# Side-chain recognition between a minibinder and a viral RF-1 release factor

This site on a viral RF-1 peptide chain release factor posed a problem of mixed chemistry. Aliphatic and aromatic side chains lay among charged ones on a largely helical surface, and a partner had to cover the nonpolar groups without leaving charges stranded away from water. Variants of a 94-residue minibinder were ranked against this surface, each in comparison with the current lead. All structures and effects on binding were computed rather than measured.

Target sequence: MRIVHPPSGAVGESQEERSQLQNKKTAFRRMAESSKFQLWLKRQVANDDLIKAQVEREMWPVNLKTEVQEDGKWVEKTDRELT

Starting binder sequence: QDARAPLSREDAEEAITLAGAVNLFLPGAAPLLRRLARLIVNAVSRARARYRLRRLRELIDESESEAEFMRRLREFVEREERRQRREEEELARQ

Predicted structure:
Amino acid sequence: MRIVHPPSGAVGESQEERSQLQNKKTAFRRMAESSKFQLWLKRQVANDDLIKAQVEREMWPVNLKTEVQEDGKWVEKTDRELT
Amino acid sequence: QDARAPLSREDAEEAITLAGAVNLFLPGAAPLLRRLARLIVNAVSRARARYRLRRLRELIDESESEAEFMRRLREFVEREERRQRREEEELARQ
Repeated sequence: MRIVHPPSGAVGESQEERSQLQNKKTAFRRMAESSKFQLWLKRQVANDDLIKAQVEREMWPVNLKTEVQEDGKWVEKTDRELT
Repeated sequence: QDARAPLSREDAEEAITLAGAVNLFLPGAAPLLRRLARLIVNAVSRARARYRLRRLRELIDESESEAEFMRRLREFVEREERRQRREEEELARQ
């Protein structure tokens, strides 16, 4: 399972866990810990005057993509399509 | 003037990260996430904002299914919205 954060280009992958839910959590954690995501995150809150507006903006539905491998290709799926 | 305490940079980072986790579990939860964001940025104190962030993290960690998470998150948001309204009304009287 692969979690993509397009605004930062951060990616996290996990295929070694016992369940799809566990792989989703591990993939998200790896994406969120990546340098690309962390640099993007720090930029969002760098201006103290704009912190409230940035939190409200970014706590909207985020542009996360979930991709699974089908026939050797990465295919974007919604989480509902994966269950 | 706005009497609400400003979020710390660290709390704002936590809020944005946890929003990603909510979106992972509840891809159709935009209304709840928007309501939660308002509760965090408009909290009457830093302690209230940090409490709401801690509870959100706990709900994410504790929930074992999408349905359990949605139910508990909705209940939490509704309870905190009632508390927020009462606190704002009390401040307006003073």

## Arg9Leu and Gly20Ala

These substitutions in binder helix 1 seemed to hurt predicted binding. Arg9 had formed a salt bridge with target Asp48 and a hydrogen bond to the backbone of target Ala46, while Gly20 had only grazed target Phe28, Val62 and Leu64. A leucine side chain could supply neither polar interaction, but the variant had no reliable pose and the two effects could not be separated.

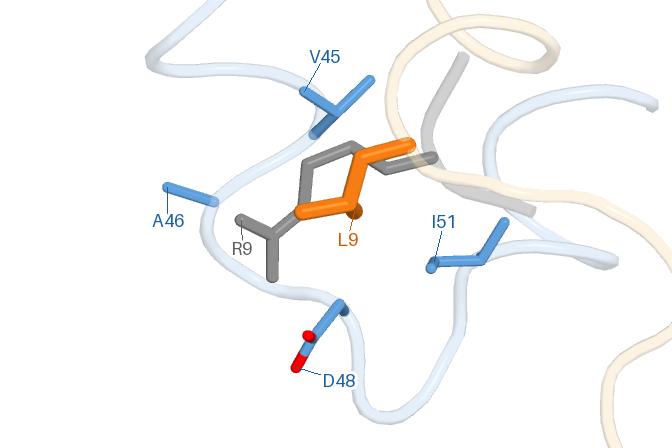
Arg9Leu beside target Val45, Ala46, Asp48 and Ile51, with the old side chain gray, the new one orange and target residues blue. Each close-up shows one of several predicted models, with close polar atoms joined by dashes; a bond that most other predictions lack is treated as absent in the text.

## Glu13Ile

Glu13Ile pushed predicted binding downward. In helix 1, the glutamate had rested against target Leu41 and Val45, and its replacement left the binder's placement uncertain. Although those neighbours were nonpolar, a β-branched side chain may have fitted them less readily than a flexible one with a charged tip.

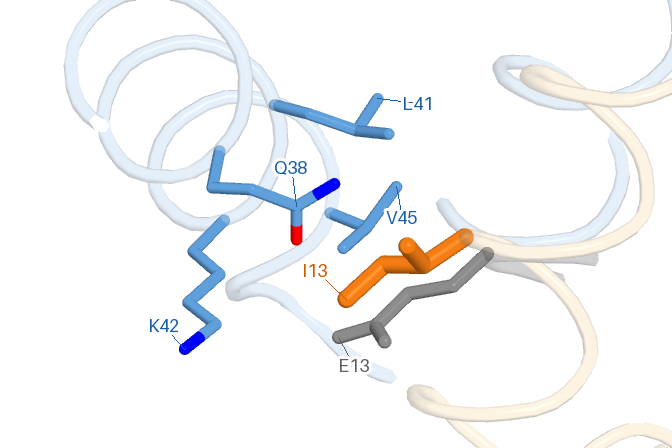
Glu13Ile with target Gln38, Leu41, Lys42 and Val45.

## Arg9Ala and Glu13Ala

Modelled with the target, the double alanine variant was seemingly a far weaker binder. No dependable complex emerged. Truncation removed both the arginine's reach toward target Ala46 and Asp48 and much of the surface that had met target Leu41 and Val45, plausibly loosening this end of helix 1.

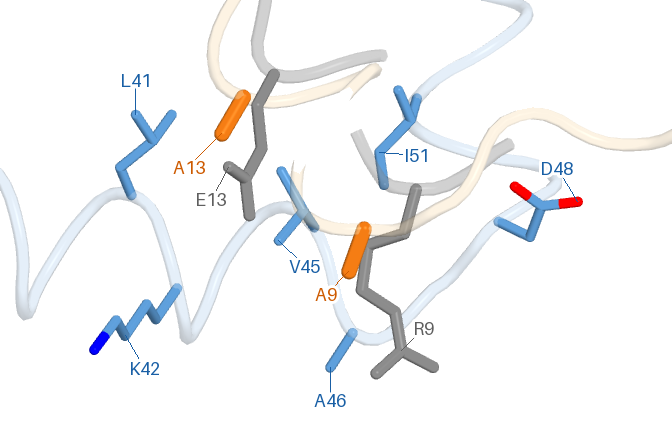
Arg9Ala and Glu13Ala with target Leu41, Lys42, Val45, Ala46, Asp48 and Ile51.

## Leu7Tyr and Ala12Trp

This pair appeared to harm predicted binding severely. Binder Leu7, in a loop, had lain against target Ile51 and Val55, and Ala12 of helix 1 against target Val45. The aromatic replacements may have been too bulky, although the variant could not be placed well enough to show a clash.

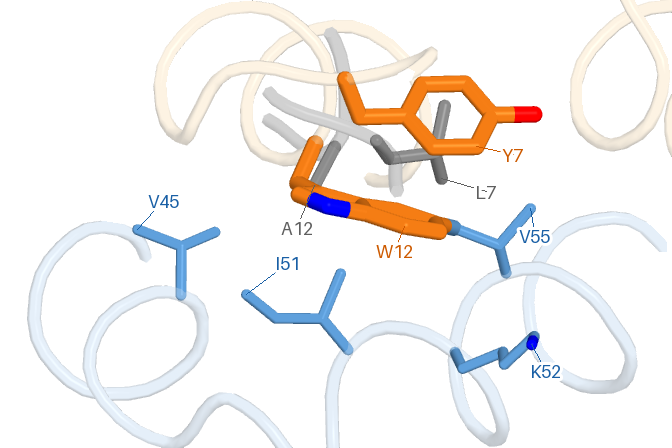
Leu7Tyr and Ala12Trp with target Val45, Ile51, Lys52 and Val55.

## Ala21Asp and Ile60Met

Together, these substitutions drove computed binding sharply downward. Ala21 of binder helix 1 had touched target Phe28, whereas Ile60 of helix 3 had scarcely reached target Lys25. Burying a carboxylate against a phenyl ring was a likely cost, but no trustworthy structure resulted, and methionine may have contributed.

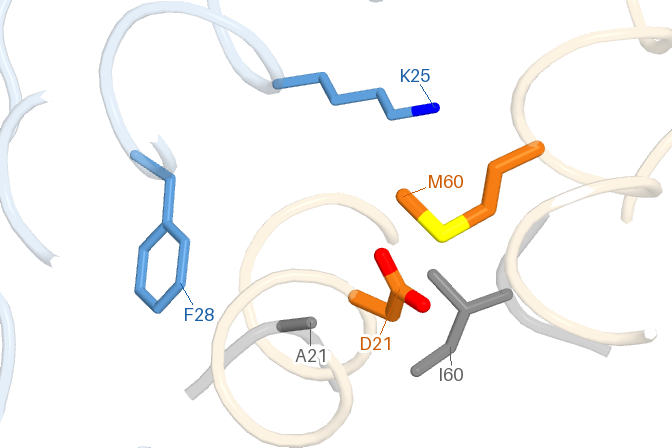
Ala21Asp and Ile60Met with target Lys25 and Phe28.

## Gly20Leu

The modelled Gly20Leu variant was seemingly a stronger binder and replaced the starting design as the current lead. Where glycine had offered almost no contact, leucine extended from helix 1 to target His5, Phe28, Phe37 and Leu64. It apparently filled a largely nonpolar hollow, outweighing the loss of contact between binder Phe25 and target Leu21. Replacing glycine may also have steadied the helix.

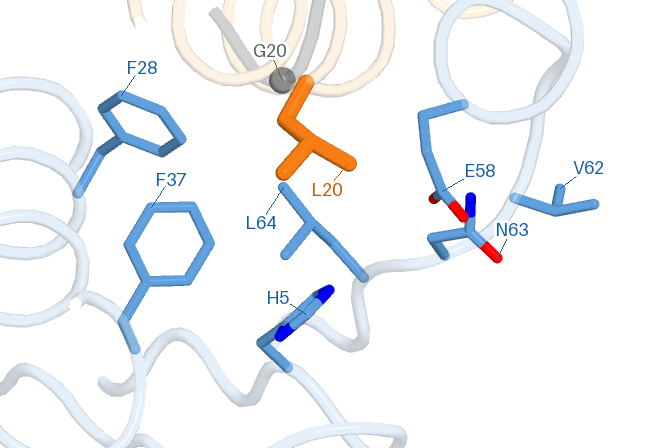
Gly20Leu among target His5, Phe28, Phe37, Glu58, Val62, Asn63 and Leu64.

## Pro6Gln and Arg9Leu

These changes seemed to impair predicted binding. Binder Pro6, in a loop, had brushed target Lys52, and glutamine found no lasting partner. Leu9 lay against target Val45 and Ile51 but lacked arginine's bonds to Ala46 and Asp48, a plausible source of the decline. Binder Leu7 also left target Ile51. A new backbone hydrogen bond from binder Leu24 to target Lys24 and the return of binder Phe25 to target Leu21 did not compensate.

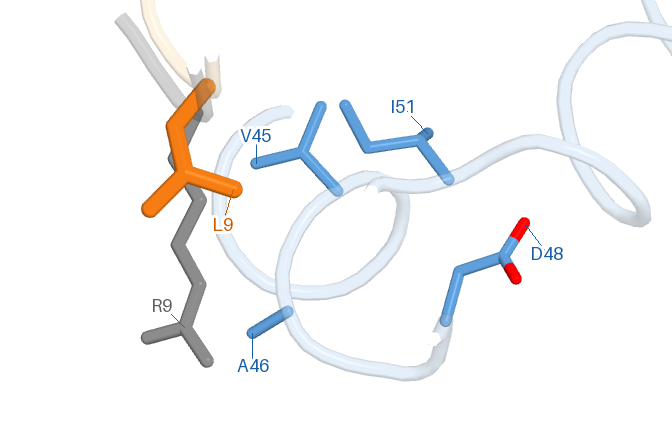
Arg9Leu with target Val45, Ala46, Asp48 and Ile51.

## Arg9Tyr

On its own, Arg9Tyr lowered predicted binding. Tyrosine met target Val45, Asp48 and Ile51, kept the hydrogen bond to the Ala46 backbone and made another to Asp48. The salt bridge was gone, however, suggesting that neutral contacts were an inadequate exchange for a complementary charge.

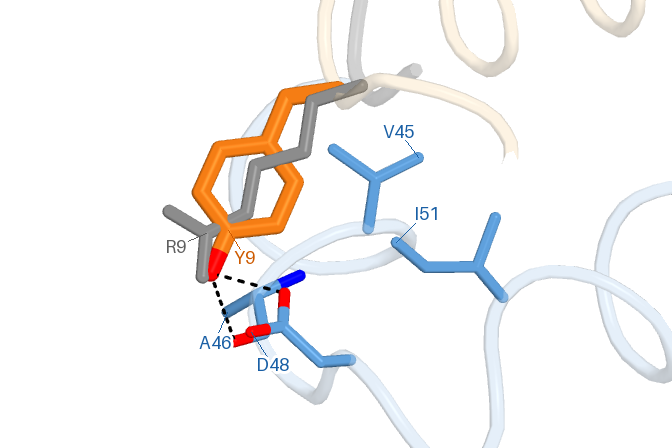
Arg9Tyr with target Val45, Ala46, Asp48 and Ile51.

## Asn23Val and Arg34Tyr

This variant was modelled as a much weaker binder. In the current lead, Asn23 of helix 1 had contacted target Pro61, and Arg34 of helix 2 had leaned on target Trp60. Both changes thus faced the same target loop, but without a credible pose neither could be singled out.

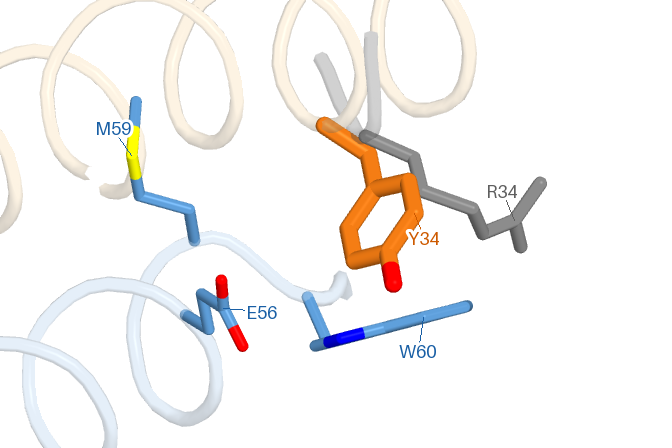
Arg34Tyr, with the variant laid onto the earlier design's pose, near target Glu56, Met59 and Trp60.

## Glu13Leu and Ser63Trp

The combination seemed to hurt computed binding. Leu13 preserved contact with target Leu41 and Val45 but gave up the salt bridge to target Lys42 that glutamate made in the current lead. In a binder loop, Trp63 covered target Leu21 and Lys25, replacing a backbone hydrogen bond to Lys25. Binder Leu24 gained a backbone hydrogen bond to target Lys24, and binder Phe25 reached target Leu21. The lost polar interactions may have been worth more than these additions.

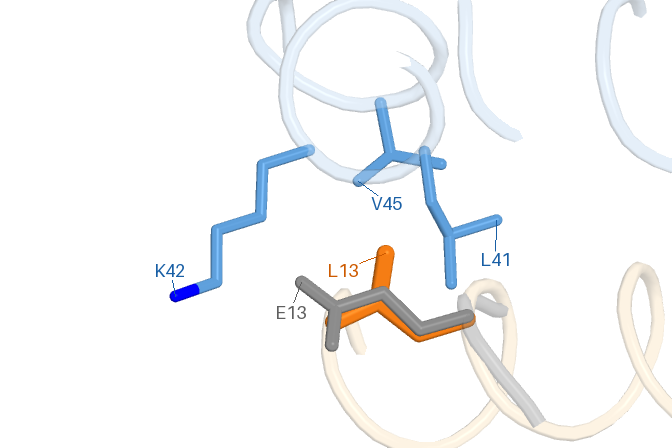
Glu13Leu with target Leu41, Lys42 and Val45.

## Gln1Glu and Pro6Leu

These substitutions in the binder's N-terminal loop moved predicted binding downward. Position 1 had no persistent target contact before or after, and position 6 lost only a glancing approach to target Lys52. The contacts did not explain the result.

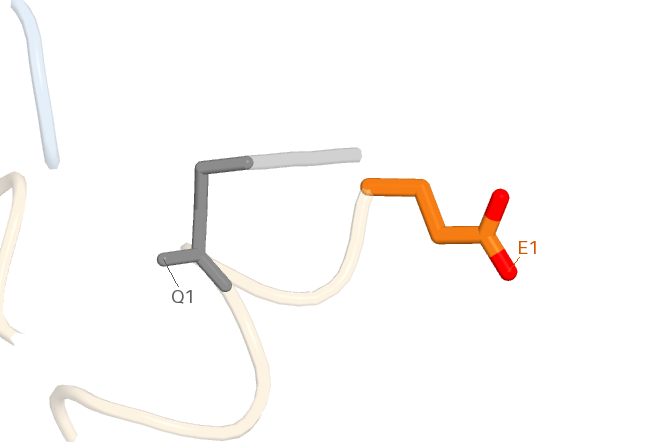
Gln1Glu, with the old binder laid onto the new pose and no target residue close enough to draw.

## Arg9Lys and Glu13Ser

In the modelled complex, this variant appeared to bind more weakly. Lys9 retained the bonds to target Ala46 and Asp48, and binder Phe25 regained target Leu21. Ser13 still touched target Leu41 but lost Val45 and the salt bridge to Lys42. The contacts pointed toward serine as the costlier change, although lysine was never examined alone.

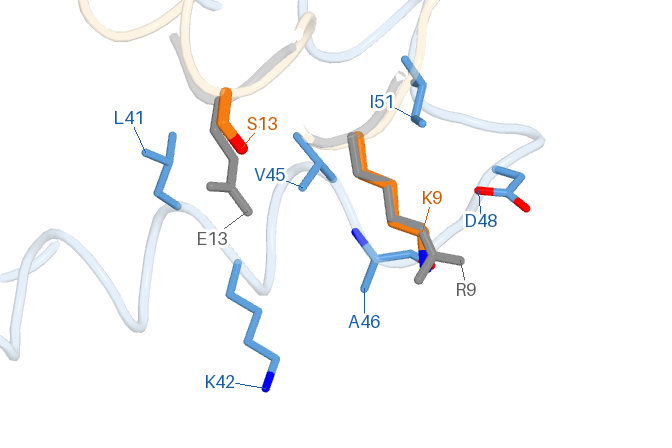
Arg9Lys and Glu13Ser with target Leu41, Lys42, Val45, Ala46, Asp48 and Ile51.

## Phe25Leu and Leu26Phe

This exchange seemed to help predicted binding, and both substitutions joined Gly20Leu in the current lead. At the end of helix 1, Leu25 kept phenylalanine's contacts with target Lys24 and Lys25 and added target Leu21. In the adjoining loop, Phe26 also reached Leu21, where the old leucine had lacked a stable partner. The pair probably covered this nonpolar patch more completely.

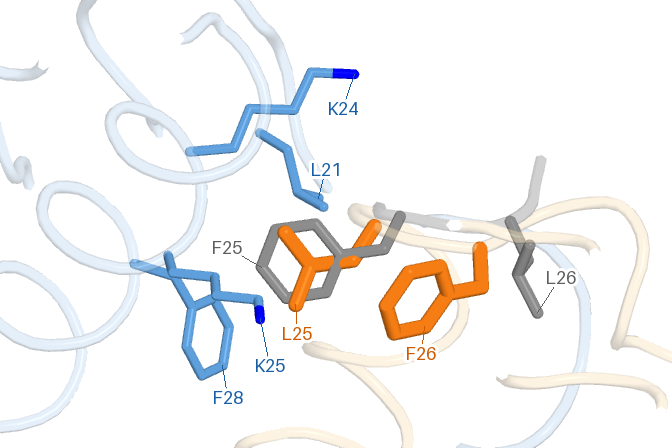
Phe25Leu and Leu26Phe with target Leu21, Lys24, Lys25 and Phe28.

## Asn23Tyr

Asn23Tyr left predicted binding essentially where it was and was not retained. Asparagine's hydrogen bond to the backbone of target Trp60 gave way to one with that of Met59, and the ring lay along target Met59 through Val62. Meanwhile, binder Ala15 and Ile16 lost target Val55, and binder Leu7 moved from target Ile51 to Val55. Local gains were apparently offset elsewhere.

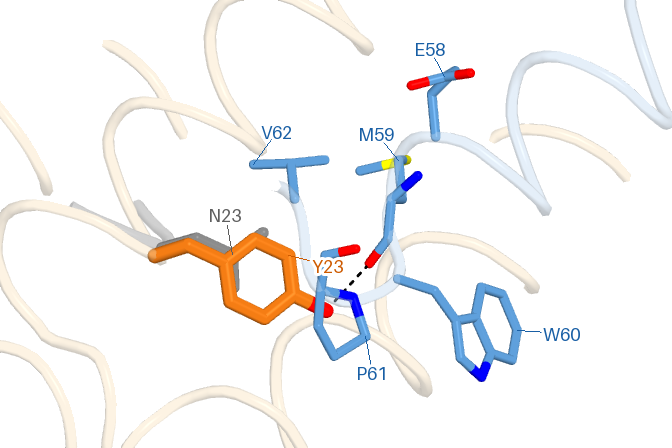
Asn23Tyr with target Glu58, Met59, Trp60, Pro61 and Val62.

## Ala37Leu and Ser65Met

Modelled in complex, this variant was seemingly a stronger binder, and both substitutions were carried forward. In helix 2, Ala37 had touched target Met59, whereas leucine settled against target Val55. Binder loop position 65 only skimmed target Leu21 in either form, and binder Asn23 lost its hydrogen bond to target Trp60. Better aliphatic packing at position 37 was a reasonable explanation, though no variant isolated it.

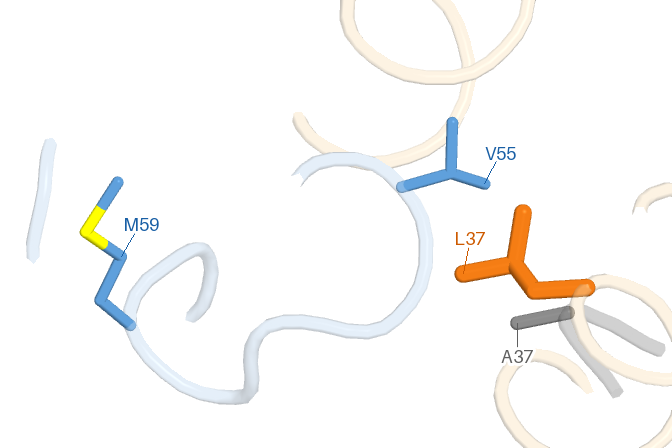
Ala37Leu with target Val55 and Met59.

## Arg34Glu

Arg34Glu seemed to damage predicted binding greatly. Neither residue held a steady target contact from this helix 2 position, yet the binder shifted: its Arg9 and Ala12 lost their packing against target Val45, and its Ile16 left target Trp40. Charge reversal might have disturbed the binder itself or repelled acidic target groups at a distance, but direct contacts offered no explanation.

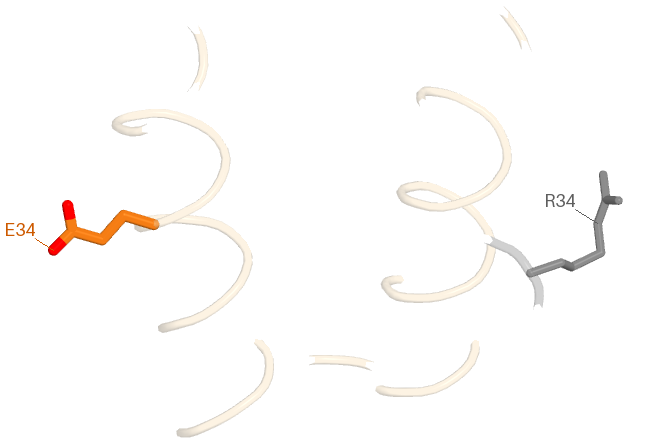
Arg34Glu, with the old binder laid onto the new pose and no target residue near enough to draw.

## The resulting design and the preferences of the site

The best design combined Gly20Leu, Phe25Leu, Leu26Phe, Ala37Leu and Ser65Met. It ranked far above the start in predicted binding, with a confidently modelled interface.

Final binder sequence: QDARAPLSREDAEEAITLALAVNLLFPGAAPLLRRLLRLIVNAVSRARARYRLRRLRELIDESEMEAEFMRRLREFVEREERRQRREEEELARQ

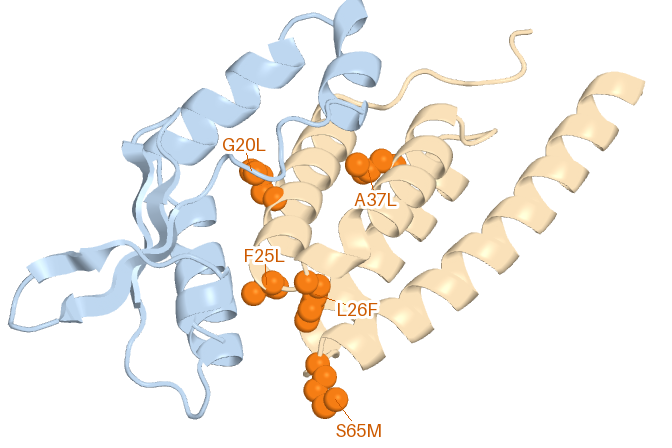
The whole final complex, with the target pale blue, the binder pale orange and side chains that differ from the start as orange spheres.

The predictions favored a nonpolar face centred on binder helix 1, with leucine at position 20 against target Phe28 and Phe37, flanked by binder Ile16 and Leu24. They also favored the binder pair Leu25 and Phe26 over target Leu21, and binder Leu37, introduced with Met65, against target Val55. Toward the start of helix 1, they preferred long, charged side chains that both packed and formed salt bridges: Arg9 opposite target Asp48 and Glu13 opposite target Lys42.

On the binder, the predictions argued against removing either charge or reversing that of Arg34. Less certainly, because the substitutions came in pairs, they disfavored aromatic bulk at positions 7 and 12 and a carboxylate at position 21. Overall, they favored added nonpolar contact that left the existing salt bridges and neighbouring packing in place.